Researcher: The target is the IPT/TIG domain of human Plexin-D1: PEIHAIEPLSGPLDGGTLLTIRGRNLGRRLSDVAHGVWIGGVACEPLPDRYTVSEEIVCVTGPAPGPLSGVVTVNASKEGKSRDRFSYV

The starting antibody Fv, with heavy (HC) and light (LC) chains each numbered sequentially, is: VH: EVQLVQSGAEVKKPGSSVKVSCKASGGSLRNYKISWVRQAPGQGLEWMGAILQLADSTNYAQKFQGRVTITADESTSTAYMELSSLRSEDTAVYYCARIWLGRKGIDYWGQGTLVTVSS VL: NFMLTQPHSVSESPGKTVTISCTRSSGSIDPRYLQWYQQRPGSAPTTVIYEGSKRPSGVPDRFSGSIDSSSNSASLTISGLKTEDEADYYCQSFDPSYYILVFGGGTKLTVL

Predicted starting complex, target first:
Amino acid sequence: PEIHAIEPLSGPLDGGTLLTIRGRNLGRRLSDVAHGVWIGGVACEPLPDRYTVSEEIVCVTGPAPGPLSGVVTVNASKEGKSRDRFSYV
Amino acid sequence: EVQLVQSGAEVKKPGSSVKVSCKASGGSLRNYKISWVRQAPGQGLEWMGAILQLADSTNYAQKFQGRVTITADESTSTAYMELSSLRSEDTAVYYCARIWLGRKGIDYWGQGTLVTVSS
Amino acid sequence: NFMLTQPHSVSESPGKTVTISCTRSSGSIDPRYLQWYQQRPGSAPTTVIYEGSKRPSGVPDRFSGSIDSSSNSASLTISGLKTEDEADYYCQSFDPSYYILVFGGGTKLTVL
């Protein structure tokens, strides 16, 4: 997977931000990425009804234990990482 | 200690509906998905569906699509499962169960709620 | 869709070791999605193994889990069997194609 963009770039510590991940080779179906989407060590739960084949994943951010800035990782058959960081504020 | 406390046993007539509650003590639903799993007498475990309260997102097993509704109330930390058009084969113990976000397995189970459907 | 197949029952004597299998019918078994639950008669299930081989706090180390990729199966192994281990045991996995949990049919363990 290649991650080209993430938005937004920040969200509250309590989670609940809808994070859009855009790129290439993000799988042919959600099952290819259901292994996980992570912001550093914090789970971002994929939404099956918001997935666009190969191009877009939407996930909801889980609560973070404190402020952190993390690279977004998509775990399909291969790992993809964002260039931008998502900041929990 | 985490507990999932379910509402009490119910006896229902065919064609009616049942709504079972599941309250998470000492915690918030923001860290979990709540799944519902049933077990008919002498039978195995059958997954019915789940809710991700953070996104107000539900997912149902195909067998129950159209008959089951799963909801959650963050203010009371309570999830609900409603099953309609009850039949005798719906007689079962109904469990709520929680799954940490990012995980695919249950870490805590409610005590179960027996629903008996009899004519 | 896939199924998880378990033996209907197994039995063994106290102090001995038993292994309960869980075979996935199609697609590769994945330890990241594989759990084992214990259900004693009249009780709710409890988790004894998660993510293939990990034990929750409070589960004795005589419970262990493993994956055999060549047979596409998981195993729950209980050593030093005690009478309190008599229960039904279920494996569970996740089907990412439908975003659902899949349970095995269950195995009744008898400790004689």

Modeller: All structures and binding outcomes here are computed predictions, not measurements.

Researcher: What do HC asparagine 31 to lysine and HC tryptophan 100 to phenylalanine do?

Modeller: Predicted affinity rises slightly, and this mutant becomes the parent for further swaps. In CDR-H1, HC Asn31 rests against target Pro63, which the lysine only grazes. Neither aromatic residue at HC 100, in CDR-H3, holds a steady contact, so the contacts don't explain the gain.

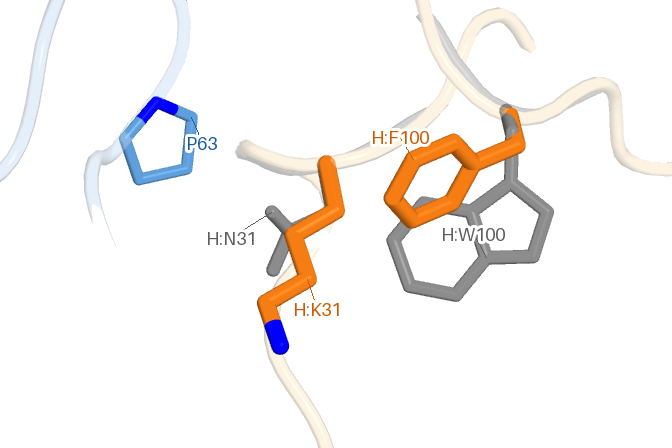
HC asparagine 31 to lysine and tryptophan 100 to phenylalanine near target Pro63, with old side chains gray, new ones orange and target residues blue. Throughout, dashed lines are the polar contacts of just the one model drawn; the text follows the consensus of the predictions, so the two can differ.

Researcher: And HC arginine 30 to tryptophan with HC leucine 101 to tyrosine?

Modeller: The predicted effect is negative, so the parent stays. HC Tyr101 hydrogen-bonds to the backbone of target Val60, Thr61 and Gly62, where leucine made little contact. However, HC Trp30 gives up arginine's salt bridge to target Asp14, and HC Gly102 loses its backbone hydrogen bond to target Glu45. These losses may outweigh the gains, even though HC Lys31 takes over the bridge.

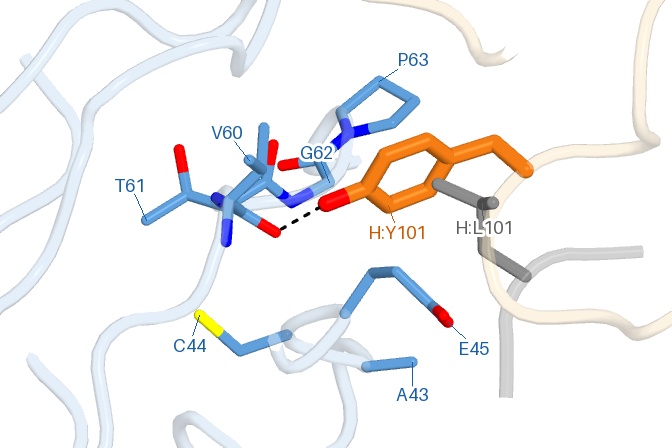
HC leucine 101 to tyrosine, with target Glu45 and Val60 through Pro63.

Researcher: What about HC isoleucine 99 to glycine and HC leucine 101 to phenylalanine?

Modeller: Predicted affinity falls slightly, and the pair is set aside. HC Phe101 covers target Glu45 and Val60 through Pro63, while HC 99 has no stable contact either way. HC Arg30 lets go of target Asp14, and HC Lys31 steps in without a salt bridge, perhaps offsetting the added packing.

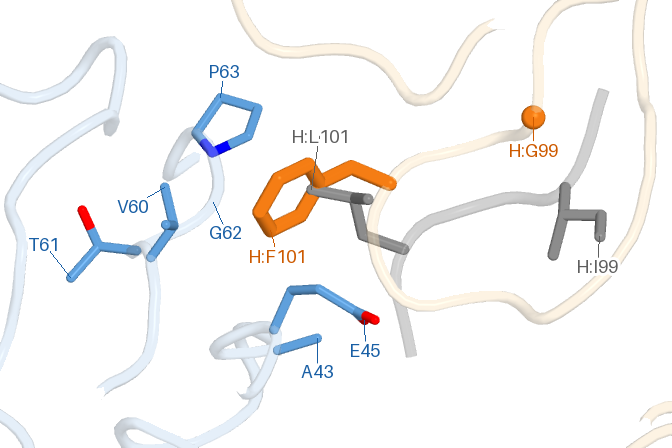
HC leucine 101 to phenylalanine and isoleucine 99 to glycine, with target Glu45 and Val60 through Pro63.

Researcher: How about HC arginine 30 to alanine with LC proline 96 to lysine?

Modeller: This is predicted to be severely damaging. Alanine cannot keep arginine's bridge to target Asp14, and lysine replaces a rigid CDR-L3 residue lying against target Ser31. The mutant cannot be placed reliably on the target, so the cause remains uncertain.

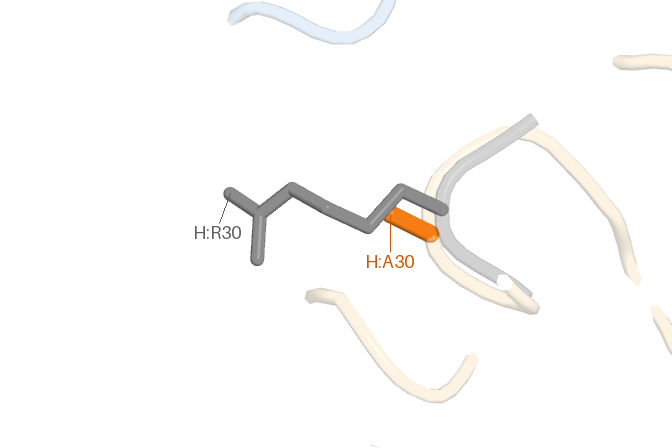
HC arginine 30 to alanine, with the old binder overlaid on the new pose and no target residue close enough to draw.

Researcher: Suppose we combine HC leucine 101 to phenylalanine, HC glycine 102 to leucine, HC isoleucine 106 to valine and LC tyrosine 98 to leucine?

Modeller: The modelled interface deteriorates, and the parent stands. The binder shifts, with HC Phe101 against target Glu45 and Gly62. HC Leu102 meets target Ala43 but lacks glycine's backbone hydrogen bond to target Glu45, a possible cost. The other two positions make no lasting contact.

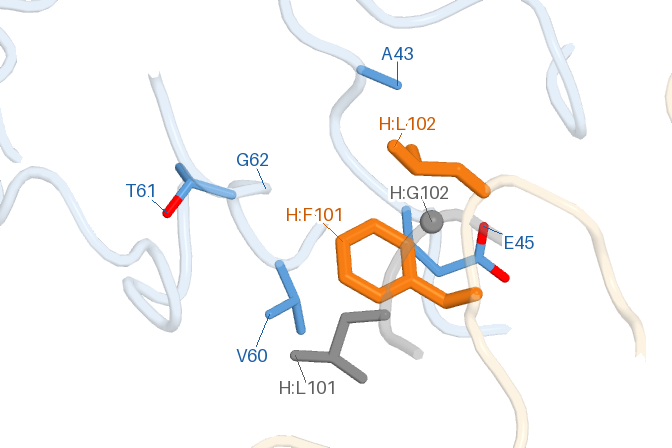
HC leucine 101 to phenylalanine and glycine 102 to leucine near target Ala43 and Glu45, with the old binder overlaid on the new pose.

Researcher: And, all in HC, isoleucine 99 to glycine, leucine 101 to phenylalanine, glycine 102 to leucine and isoleucine 106 to valine?

Modeller: Predicted affinity increases, and all four enter the parent. In a shifted pose, HC Phe101 spreads across target Ala43, Glu45, Val60, Thr61 and Gly62, while HC Leu102 keeps the backbone bond to target Glu45. HC Lys31 replaces HC Arg30 in bridging to target Asp14.

HC 99 and 106 stay off the target, but may help the loop accommodate both the ring and the hydrogen bond. Every one of these swaps also appears in a less favorable mutant, so the combination seems to matter.

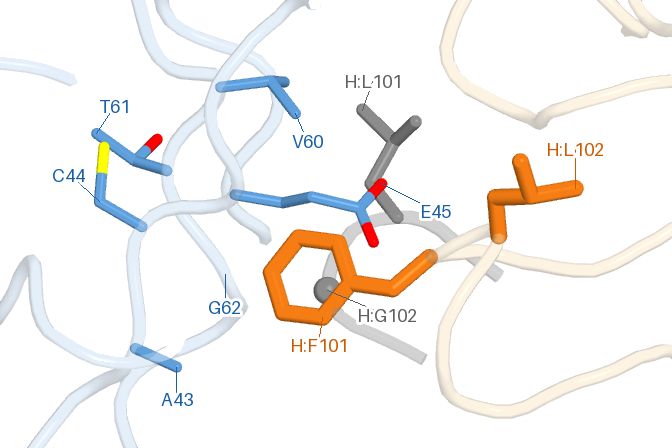
HC leucine 101 to phenylalanine and glycine 102 to leucine near target Glu45 and Val60 through Gly62, with the old binder overlaid on the new pose.

Researcher: What follows from HC arginine 103 to tyrosine and LC tyrosine 98 to leucine?

Modeller: They are predicted to be tolerated, with no gain, so the parent stays. HC Arg103 hydrogen-bonds to the backbone of target Ala34 and, through its own backbone, to target Glu45. Tyrosine keeps neither bond, suggesting they are dispensable. LC 98 remains unengaged.

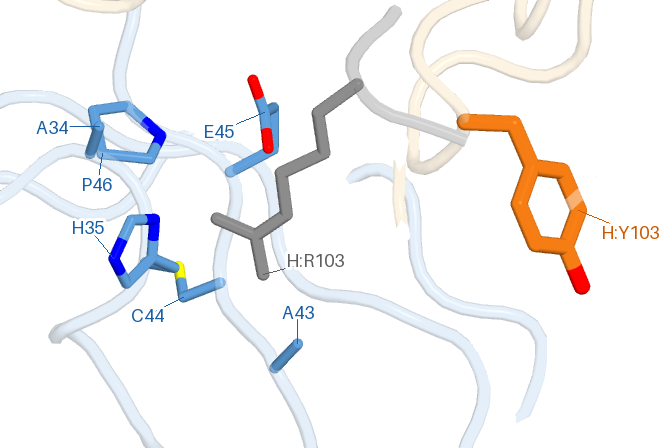
HC arginine 103 to tyrosine, with target Ala34, His35 and Glu45.

Researcher: And LC glycine 52 to alanine with LC tyrosine 98 to leucine?

Modeller: Predicted affinity is essentially unchanged, and neither is kept. That fits two positions, in CDR-L2 and CDR-L3, with no steady hold on the target before or after.

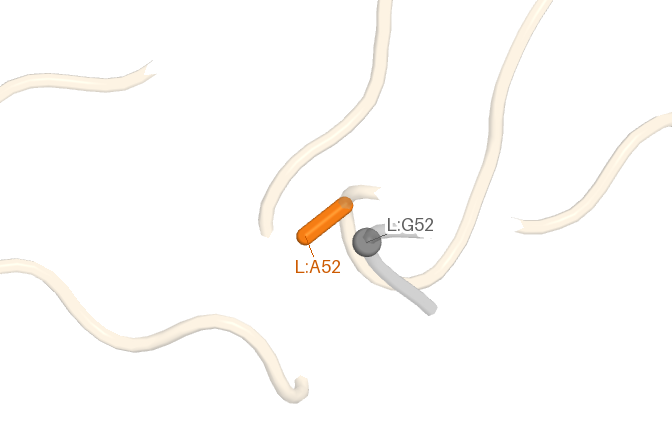
LC glycine 52 to alanine, with no target residue near enough to draw.

Researcher: What about HC leucine 54 to isoleucine, HC leucine 102 to glycine, HC arginine 103 to glycine and LC proline 31 to serine?

Modeller: Predicted affinity falls sharply. Both CDR-H3 positions lose their backbone bonds to target Glu45, and adjacent glycines may leave the loop too flexible. In CDR-H2, HC Ile54 trades target Leu18 for Val60, while LC 31 stays out of contact. No single swap can be blamed.

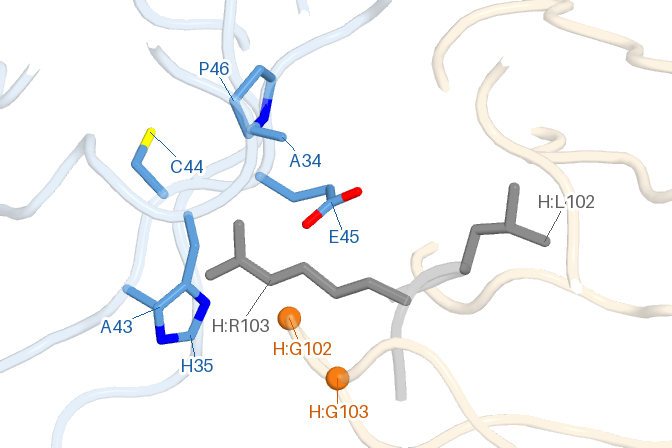
HC arginine 103 to glycine and leucine 102 to glycine, with target Ala34, His35 and Glu45.

Researcher: How do HC lysine 31 to alanine and LC tyrosine 99 to methionine fare?

Modeller: The predicted effect is neutral, leaving the parent in place. LC Met99 loses tyrosine's hydrogen bonds but still lies against target Leu30, Ala34 and Pro48, so nonpolar packing may be what counts there. HC Ala31 gives up the bridge to target Asp14, possibly offset by a new one between HC Arg103 and target Glu45.

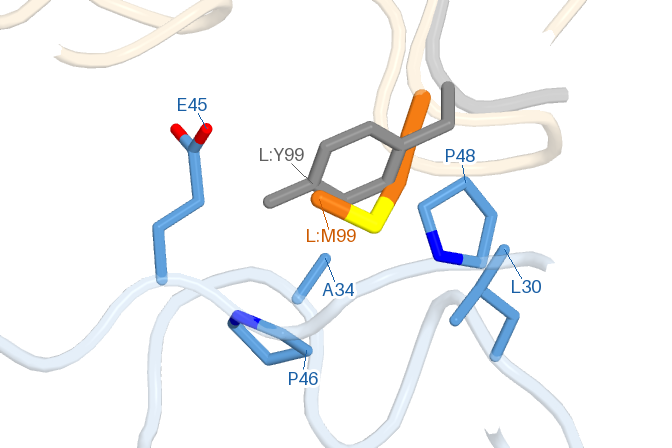
LC tyrosine 99 to methionine, with target Leu30, Ala34 and Pro48.

Researcher: Take HC phenylalanine 101 to leucine, HC leucine 102 to tyrosine, HC arginine 103 to tyrosine and LC tyrosine 33 to serine. What happens?

Modeller: The modelled interface deteriorates greatly. HC Leu101 loses the ring's broad packing, LC Ser33 no longer reaches target His35, and HC Lys33 loses its salt bridge to target Glu45. Both new tyrosines touch that glutamate, but apparently cannot compensate.

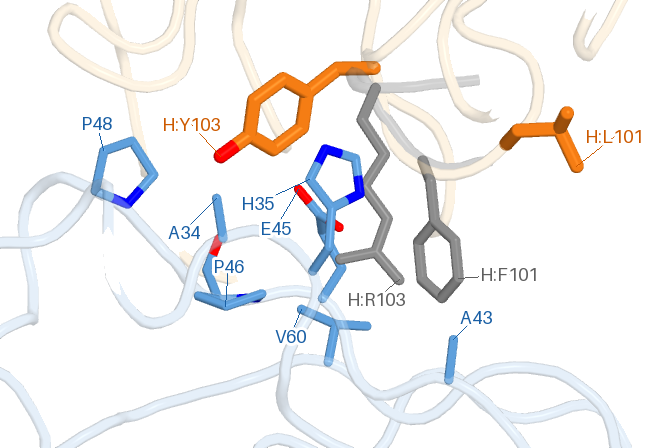
HC arginine 103 to tyrosine and phenylalanine 101 to leucine, with target Glu45, Pro48 and Val60.

Researcher: And HC phenylalanine 101 to leucine with HC arginine 103 to proline?

Modeller: The predicted effect is strongly negative. Of the patch the ring covered, HC Leu101 keeps only target Val60. HC Pro103 loses arginine's contacts, and its constrained backbone, lacking an amide hydrogen, may distort the loop. Either swap could contribute.

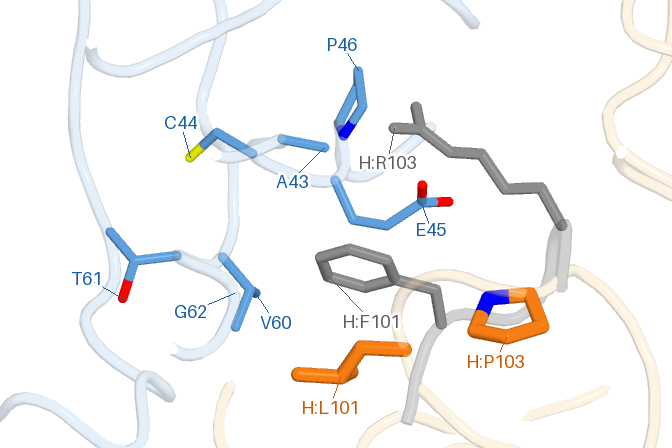
HC phenylalanine 101 to leucine and arginine 103 to proline, with target Ala43, Glu45 and Val60.

Researcher: What about HC leucine 54 to isoleucine with HC arginine 103 to proline?

Modeller: Predicted affinity decreases steeply. HC Pro103 again makes no stable contact, HC Ile54 keeps target Gly16 but loses Leu18, and HC Thr58 loses its backbone bond to target Asp49. Since tyrosine is tolerated at HC 103 without contacts, proline may harm the loop's shape, though isoleucine could share the blame.

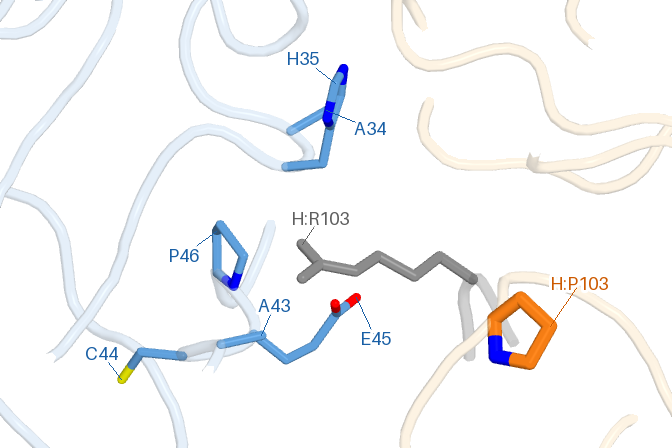
HC arginine 103 to proline, with target Ala34, Glu45 and Pro46.

Researcher: And HC leucine 102 to phenylalanine with LC tyrosine 33 to serine?

Modeller: Predicted affinity holds about level, and the parent is retained. HC Phe102 exchanges the backbone bond to target Glu45 for packing against target Pro63, and LC Ser33 loses target His35. New CDR-H2 contacts with target Val60 and Leu47 may compensate. Neither lost interaction looks essential.

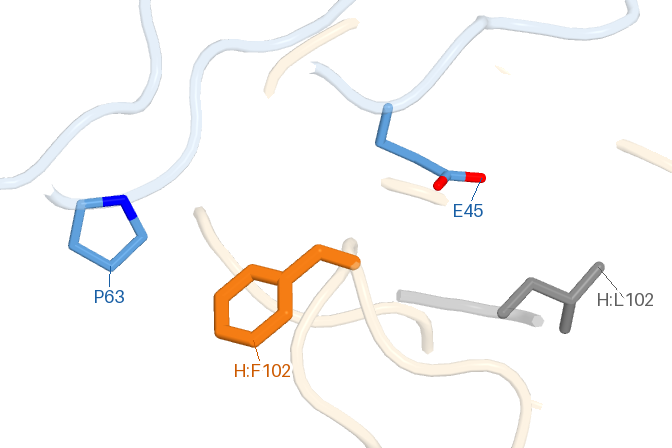
HC leucine 102 to phenylalanine near target Glu45 and Pro63, with the old binder overlaid on the new pose.

Researcher: What comes of HC arginine 103 to proline, HC valine 106 to isoleucine, LC tyrosine 98 to leucine and LC leucine 101 to tryptophan?

Modeller: The set is predicted to be highly damaging. There is no trustworthy pose to read contacts from. Of these positions, only HC 103 engages the target in the parent, so proline is again suspect, but the bulky tryptophan might also disturb the antibody's own packing.

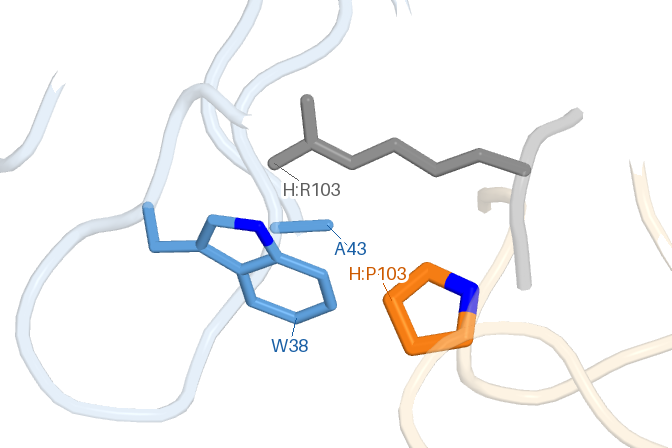
HC arginine 103 to proline near target Trp38 and Ala43, with the old binder overlaid on the new pose.

Researcher: How about HC phenylalanine 101 to glutamine and LC tyrosine 33 to aspartate?

Modeller: Predicted affinity falls a long way. HC Gln101 hydrogen-bonds to the backbone of target Ala43 but abandons target Val60 through Gly62. LC Asp33 still bonds to target His35, without tyrosine's packing, and HC Lys33 loses its bridge to target Glu45. Polar contacts seem a poor replacement for aromatic surface here.

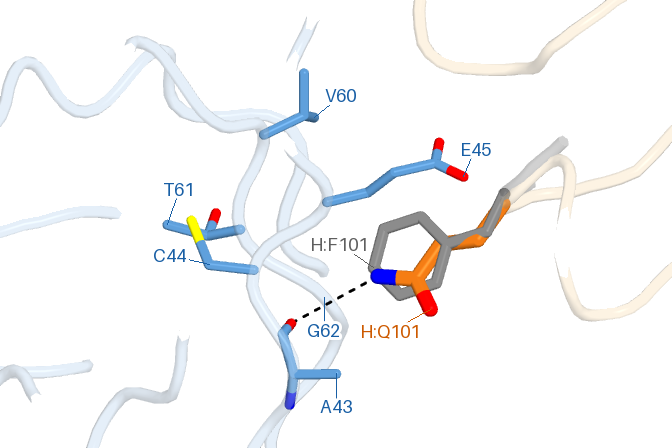
HC phenylalanine 101 to glutamine, with target Ala43, Glu45 and Val60 through Gly62.

Researcher: And HC lysine 31 to glutamine with HC phenylalanine 101 to histidine?

Modeller: There is a large decrease in predicted affinity, and the binder's placement is uncertain. Glutamine cannot form the salt bridge to target Asp14, but neither can the alanine tolerated earlier. That points tentatively to histidine, whose ring is smaller and more polar than phenylalanine's.

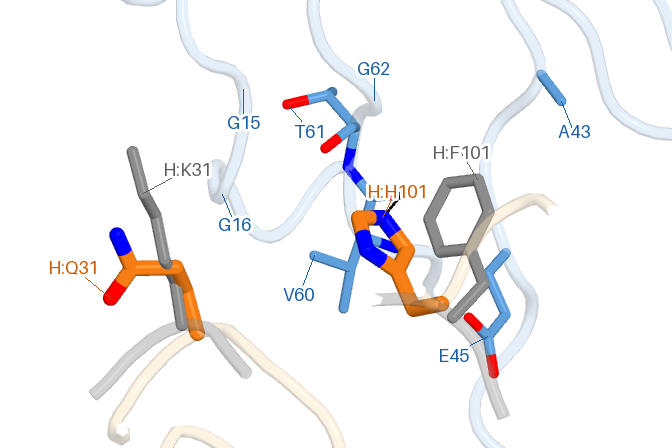
HC phenylalanine 101 to histidine and lysine 31 to glutamine, with target Gly16, Glu45 and Val60.

Researcher: What about HC arginine 103 to tyrosine with LC proline 31 to aspartate?

Modeller: The pair is predicted to be slightly advantageous, and both are kept. HC Tyr103 gives up arginine's bonds, and LC 31 has no steady contact before or after. The benefit may be indirect: HC Leu54, Ala55 and Leu102 gain packing against target Val60, Leu47 and Glu45, respectively, although some other contacts are lost.

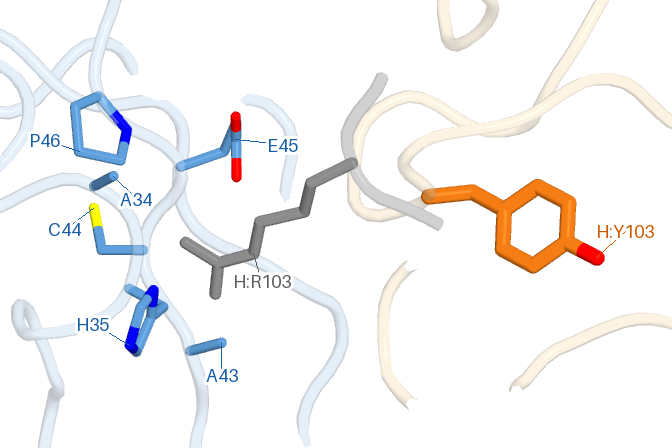
HC arginine 103 to tyrosine, with target Ala34, His35 and Glu45.

Researcher: Which design is best overall?

Modeller: That last mutant, with predicted affinity far above the start and a moderately confident interface. It carries HC Lys31, Gly99, Phe100, Phe101, Leu102, Tyr103 and Val106, plus LC Asp31: VH: EVQLVQSGAEVKKPGSSVKVSCKASGGSLRKYKISWVRQAPGQGLEWMGAILQLADSTNYAQKFQGRVTITADESTSTAYMELSSLRSEDTAVYYCARGFFLYKGVDYWGQGTLVTVSS VL: NFMLTQPHSVSESPGKTVTISCTRSSGSIDDRYLQWYQQRPGSAPTTVIYEGSKRPSGVPDRFSGSIDSSSNSASLTISGLKTEDEADYYCQSFDPSYYILVFGGGTKLTVL

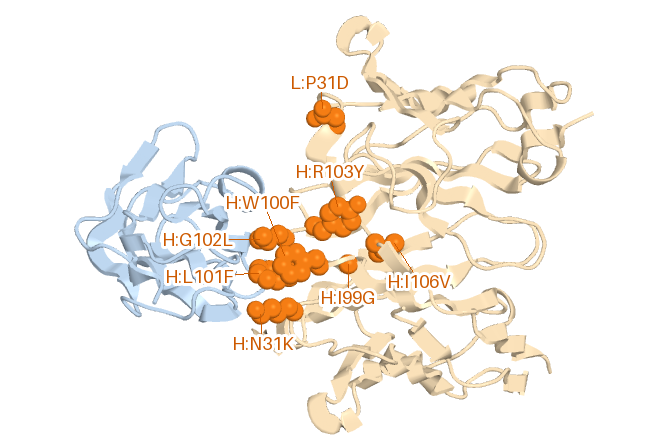
The final complex, with the target pale blue, the binder pale orange and side chains that differ from the start as orange spheres.

Researcher: What does this target want from a binder?

Modeller: The predictions favor phenylalanine at HC 101, lying across target Glu45, Val60 and Thr61, provided the surrounding loop suits it. Positive side chains meet the target's acids: HC Lys33 and Lys104 at Glu45, and the more replaceable HC Lys31 at Asp14.

Nonpolar packing comes from HC Leu54 and Ala55 against target Val60, Leu18 and Leu47, and from tyrosine or methionine at LC 99 against target Leu30, Ala34 and Pro48. HC Ser57 and Thr58 hydrogen-bond to target Asp49, and LC Arg32 and Tyr33 to target His35.

The predictions disfavor replacing HC Phe101 with leucine, glutamine or histidine, putting proline at HC 103 or glycines at both HC 102 and 103, and pairing HC Ala30 with LC Lys96. Each of these warnings rests on mutants with several swaps, so the individual effects remain inferences.